# Editing a nanobody against RelB

The target was the bacterial addiction module antitoxin RelB.

Target sequence: MEKIVSNIEYLESVVEGDLPGISHTEQINIRNAIEKKLQTNPIEFGKPLQYSLKGCRRLRVGKYRVIYKIEGKTVLVIKIGHRDDVYE

Starting nanobody, numbered sequentially rather than by an antibody scheme: QVQLVESGGALVQPGGSLRLSCAASGFTGPIYNMRWYRQAPGKEREWVAGIYVIFGYTSYEDSVKGRFTISRDDARNTVYLQMNSLKPEDTAVYYCAATIFEDEDSPDREDYWGQGTQVTVSS

In silico complex, binder last:
Amino acid sequence: MEKIVSNIEYLESVVEGDLPGISHTEQINIRNAIEKKLQTNPIEFGKPLQYSLKGCRRLRVGKYRVIYKIEGKTVLVIKIGHRDDVYE
Amino acid sequence: QVQLVESGGALVQPGGSLRLSCAASGFTGPIYNMRWYRQAPGKEREWVAGIYVIFGYTSYEDSVKGRFTISRDDARNTVYLQMNSLKPEDTAVYYCAATIFEDEDSPDREDYWGQGTQVTVSS
């Protein structure tokens, strides 16, 4: 059975801005959650967002949040951050 | 102590190819990313390409996109730069750099640099 999502992409700001502040262990946890949940069912596992983030969805990974969009068969990760400040 | 050792630099004709290697050793924390920079005579060092280990993200400076490919061999802690369609303006000393975490549970990290390897593309 083919996957619903063909690939997962990350904005440069995520890789160079968001991830450096996160420990290696937590980055592994976040990557695993993205691969296990968003690659197979990005609609079911993520909650749609409103207002300034309309069109985006949110996945929870412990105290972290992954903000993403679904564009065809691509999941584009837009922001990763601690739940207290990721929506800024 | 952390060491980054570059190899593979050579003299090559325009249109030719080279593969650079950078081997990392002596680190105690996990590697976050590995990057290539270059410095031509009389110019400032510029970023060329990078690979982020955990997420497998790669990125390239615009002038090398489609010609250069960065890849990594996890078993050897080695990053490669495959350089195709080389041009005289690619002539430079190529440096490897890495950002390495202090440990698995801290976001703290340090940057390390190699000594460089000379690439010369003669017209």

Every structure and binding outcome here was computed, and none was measured.

## Trial 1: Y52K

With Y52K, predicted binding to the target dropped. In the parent, this CDR2 tyrosine rested against V15 on a target helix. Lysine kept that contact and added a salt bridge to target E16, while binder Y32 lost its hydrogen bond to the V15 backbone. The new charge pair apparently could not make up for the aromatic ring, and the edit was discarded.

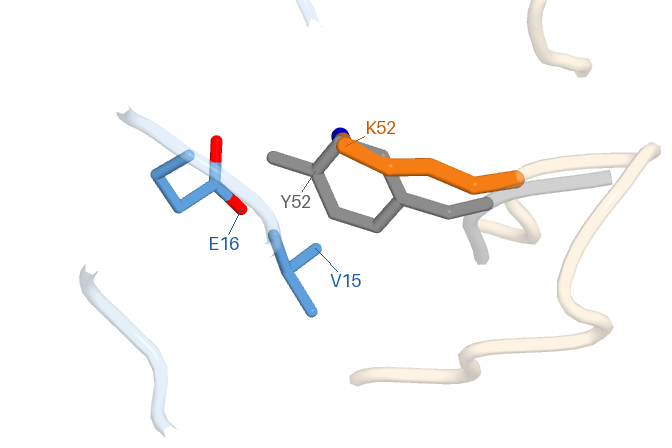
Y52K beside target V15 and E16, with the old side chain in gray, the new one in orange and target residues in blue. In every panel, a dashed line is a polar contact in that particular model; the description keeps to bonds found in a majority of the models.

## Trial 2: D105S

For D105S, the predicted outcome was a gain of affinity. The CDR3 aspartate had hydrogen-bonded to target T25, whereas serine only grazed target S23. The contacts did not explain why giving up that bond helped. The serine variant became the parent.

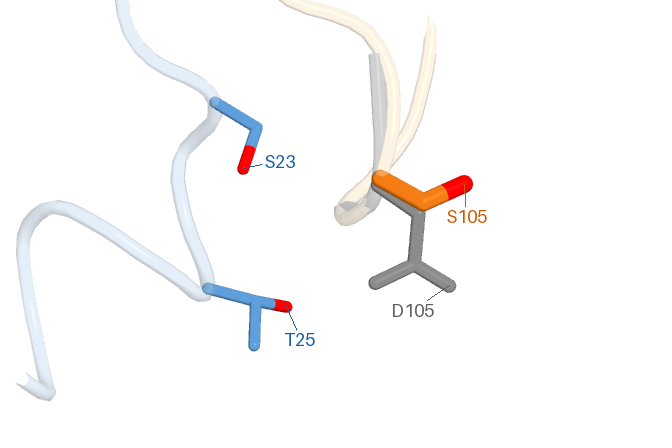
D105S beside target S23 and T25.

## Trial 3: F55L/R109Y

According to the model, F55L/R109Y likely diminished binding a great deal. In the parent, F55 in CDR2 nestled among target Y10, L19, Q27 and R31, and R109 in CDR3 lay against target P20. The variant could not be placed reliably on the target. Leucine may have been too small for the ring's space, or tyrosine a poor substitute for a flexible, charged chain, but the effects could not be separated. Neither edit was kept.

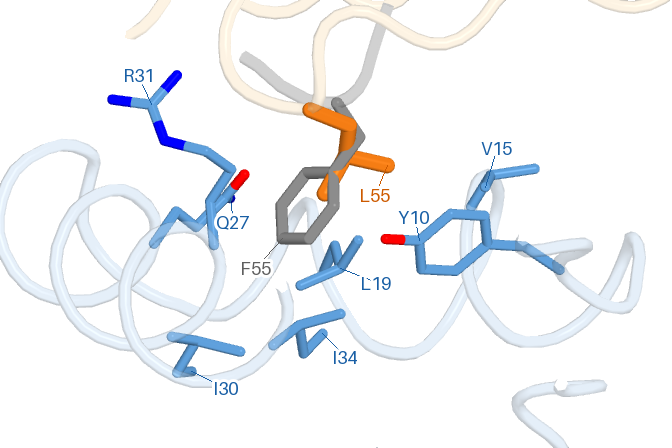
F55L among target residues including Y10, L19, Q27 and R31.

## Trial 4: Y32G

The Y32G edit compromised predicted affinity. This CDR1 tyrosine had touched target L19, P20 and Q27 and hydrogen-bonded to the backbone of V15. Glycine, with no side chain, made no lasting contact. Elsewhere, binder R35 gained a salt bridge to target E16, and binder Y57 reached target E9 and Y10. Those additions seemingly did not repay the loss of a ring over a nonpolar patch, so Y32 stayed.

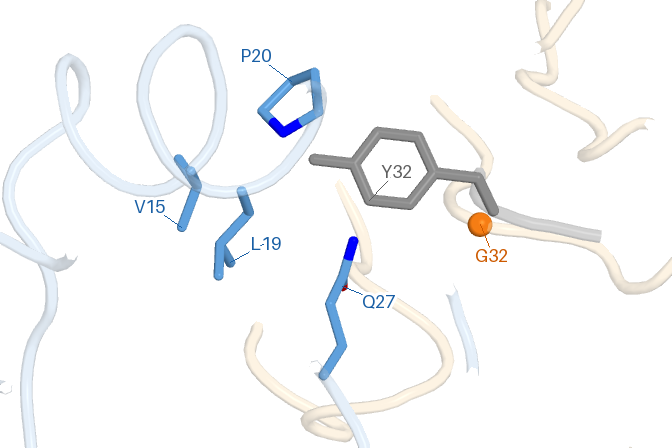
Y32G with target V15, L19, P20 and Q27.

## Trial 5: Y52N

The sequence containing Y52N was predicted to bind far more loosely. The parent's tyrosine covered target V15, but the asparagine variant gave no trustworthy complex to inspect. A short polar amide was probably a poor partner for valine, lacking even the hydrocarbon stretch that lysine had offered. The parent was unchanged.

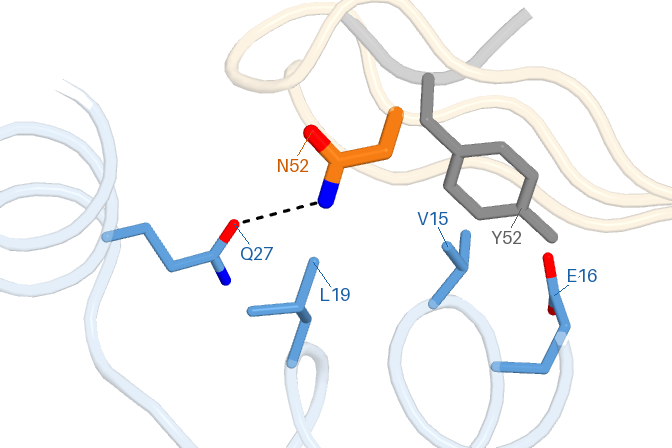
Y52N near target V15, E16, L19 and Q27.

## Trial 6: S105W

After S105W, the nanobody was expected to bind about as before. Serine had brushed target S23, and the much larger tryptophan only brushed S23 and T25. This suggested that binder position 105 lay at the rim of the interface, with room for bulk but little to bury it against. Serine was retained.

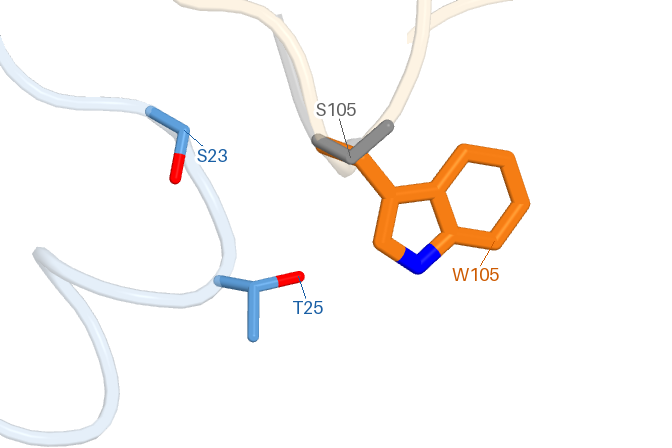
S105W next to target S23 and T25.

## Trial 7: I54W

With I54W, modelled binding fell sharply. The CDR2 isoleucine had fitted against H24, Q27, I28 and R31 along one face of a target helix, with its backbone hydrogen-bonded to R31. No dependable binding arrangement emerged for tryptophan. Its double ring was plausibly too large for a spot where the binder's backbone came so close, and the edit was dropped.

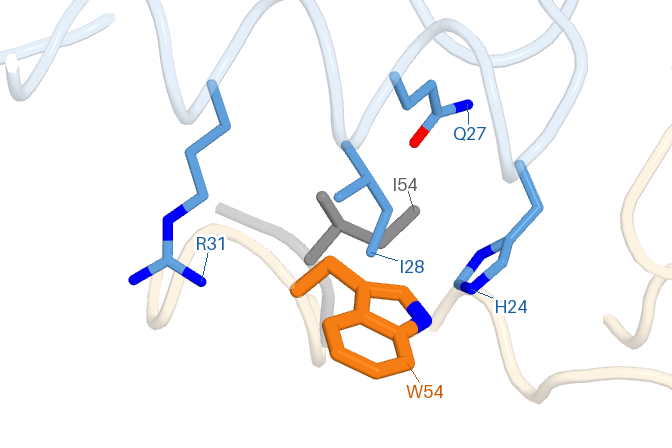
I54W with target H24, Q27, I28 and R31.

## Trial 8: I54V/E104P

For I54V/E104P, the prediction was higher affinity. Valine, one carbon smaller than isoleucine, gave up target H24 but kept the contacts with Q27, I28 and R31, including the backbone hydrogen bond. In CDR3, proline preserved the hydrogen bonds that glutamate's backbone had made to target H24 and T25.

Because position 104 bound through its main chain, proline may have helped by stiffening the loop in a suitable shape. Valine may also have fitted better, and neither edit was tested alone. Both passed into the new parent.

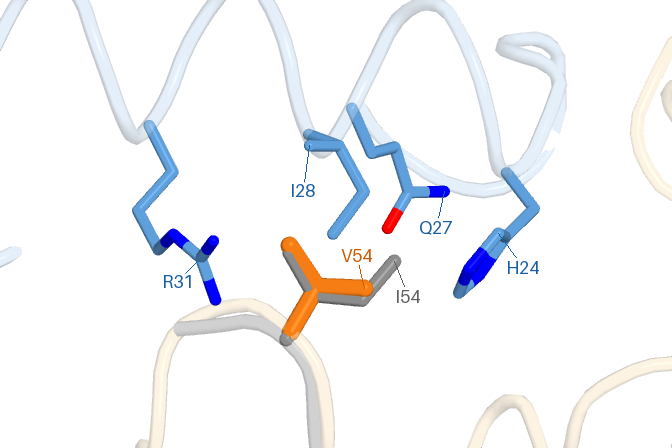
I54V against target H24, Q27, I28 and R31.

## Trial 9: Y52S/V54I

Going by the model, Y52S/V54I likely weakened binding severely. Serine lost the tyrosine's hold on target V15, while isoleucine regained target H24. Binder F55 also came away from target Q27 and I30, although binder Y32 picked up target P20. Since earlier parents had accommodated isoleucine, serine was the likelier cause, though the pairing left that unproven. Both edits were set aside.

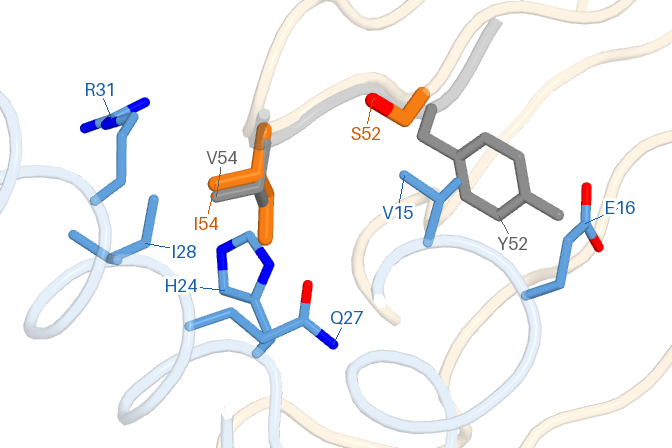
Y52S/V54I with target V15, E16, H24, Q27, I28 and R31.

## Trial 10: S105D

The S105D edit left predicted affinity about the same. Restoring aspartate replaced glancing contacts at target S23 and T25 with a hydrogen bond to T25, and binder P104 gained packing against target H24. Serine's advantage in trial 2 did not reappear, so it may have depended on neighbors such as the negatively charged E104, since replaced in the binder. The parent kept S105.

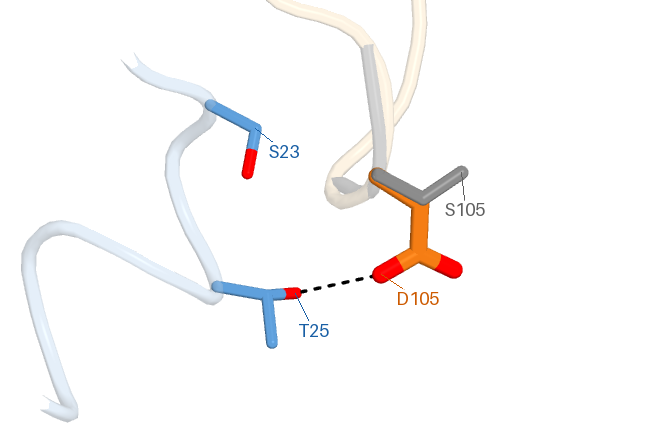
S105D alongside target S23 and T25.

## Trial 11: Y57R

The sequence containing Y57R bound more loosely in the model. The CDR2 tyrosine had leaned on target V15. Arginine still did so, and added contact with target Y10 and a salt bridge to target E9. Meanwhile, binder Y32 gained target P20 and binder P107 lost target G21. As in trial 1, trading a ring for a charge beside V15 did not pay, perhaps because an exposed salt bridge must compete with water. Y57 stayed.

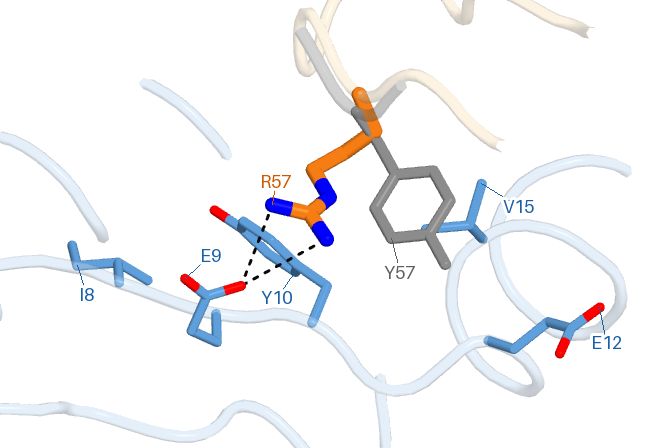
Y57R near target residues including E9, Y10 and V15.

## Trial 12: P30H/F101Q

After P30H/F101Q, the nanobody was expected to bind much more loosely. In CDR1, histidine touched target H24 as proline had. In CDR3, phenylalanine had covered target S23 and H24, but glutamine found no stable partner.

The disturbance spread. Binder Y32 and V54 gained contact with target H24, but Y32 lost target L19 and its hydrogen bond to V15, and binder P104 lost its backbone bond to H24. Removing the ring looked the more likely cause, although histidine could have contributed. Neither edit was carried forward.

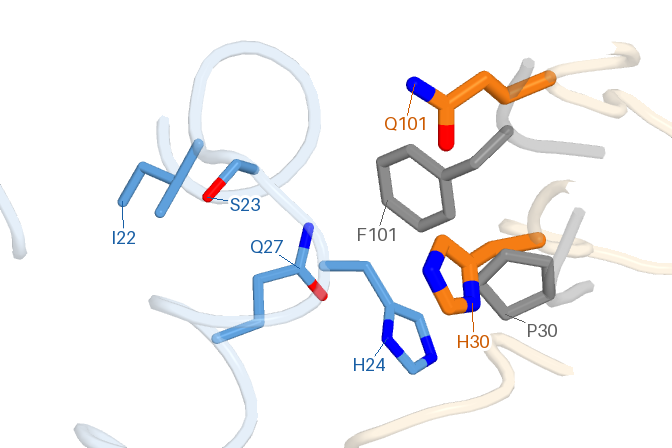
P30H/F101Q around target I22, S23, H24 and Q27.

## Trial 13: V54Y/P104N

With V54Y/P104N, computed binding dropped steeply. In the parent, V54 sat against target Q27, I28 and R31, and the P104 backbone bonded to target H24 and T25. The model found no convincing placement for the variant. Tyrosine may have crowded the helix, as suspected for tryptophan, and asparagine may have loosened CDR3, but their shares were unknown. The parent stood.

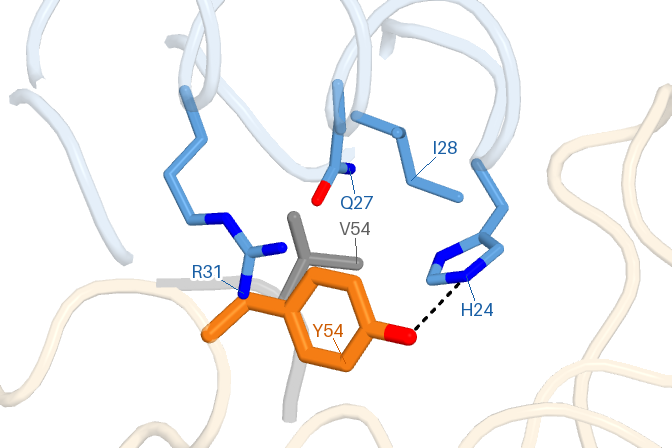
V54Y with target H24, Q27, I28 and R31.

## Trial 14: Y52D

For Y52D, the predicted outcome was a large loss of affinity. Aspartate lost the tyrosine's contact with target V15 and only skimmed target L19. Repulsion from nearby target E16 was possible, but neutral asparagine had also fared very badly, so lost nonpolar coverage was the simpler inference. Tyrosine remained.

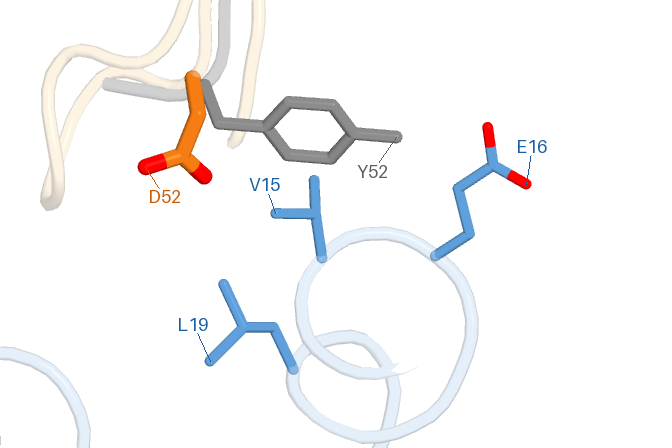
Y52D near target V15, E16 and L19.

## Trial 15: V54S

The model indicated that V54S likely diminished binding greatly. Valine had packed against target Q27, I28 and R31, whereas the serine variant had no reliable docked structure. Serine could in principle make the same backbone hydrogen bond to R31, which suggested that the branched, nonpolar side chain mattered too. V54 was kept.

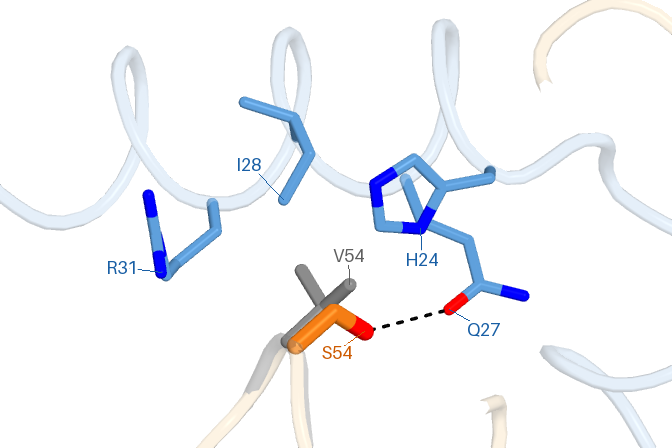
V54S beside target H24, Q27, I28 and R31.

## Trial 16: R109K

The R109K edit boosted predicted affinity. The CDR3 arginine had rested on target P20 and hydrogen-bonded to the backbones of P20 and I22. Lysine kept the positive charge and the P20 interactions but lost the bond to I22, and binder Y32 lost its bond to target V15. These contacts offered no clear reason for the improvement. The edit was kept.

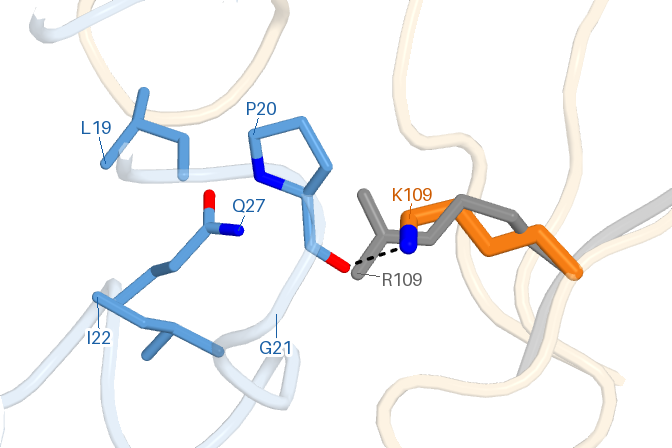
R109K with target L19, P20, G21, I22 and Q27.

## The final design

The best design carried I54V/E104P/D105S/R109K. It had a confidently modelled interface and was predicted to bind far better than the starting nanobody.

Final sequence: QVQLVESGGALVQPGGSLRLSCAASGFTGPIYNMRWYRQAPGKEREWVAGIYVVFGYTSYEDSVKGRFTISRDDARNTVYLQMNSLKPEDTAVYYCAATIFEDPSSPDKEDYWGQGTQVTVSS

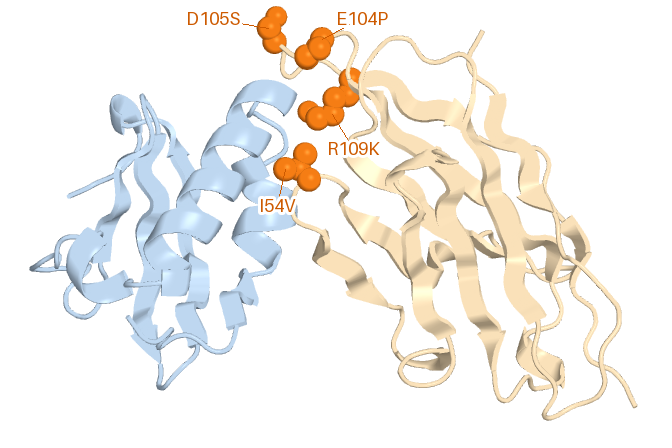
The whole final complex, with the target in pale blue, the binder in pale orange and the side chains changed by I54V/E104P/D105S/R109K as orange spheres.

## What RelB wanted from a binder

The predictions favored aromatic coverage of the target's nonpolar patch, with binder Y52 and Y57 on target V15 and binder Y32 on target L19. Every replacement tried at these positions lowered predicted binding, even when it added a salt bridge, and short polar residues at 52 fared worst. The packing of Y32 seemed to matter more than its hydrogen bond, which the final design lacked.

Against the target helix bearing Q27, I28 and R31, the predictions favored a compact, branched, nonpolar residue at binder position 54, either valine or isoleucine. Variants with serine or a large aromatic there did very poorly. Phenylalanine looked worth keeping at binder position 55, where it finally touched target Y10, L19, Q27, I30, R31 and I80, and at 101, over target S23 and H24, though each was changed only in a pair of edits.

Along the target stretch from P20 to T25, the favored CDR3 used lysine at 109 to reach P20, proline at 107 to cover G21 and I22, and the backbone of proline at 104 to bond with H24 and T25. Binder position 107 was never varied, P104 shared its credit with V54, and 105 tolerated very different side chains. Overall, the predictions favored preserving the rings, keeping 54 compact and nonpolar, and avoiding trades of aromatic packing for charge.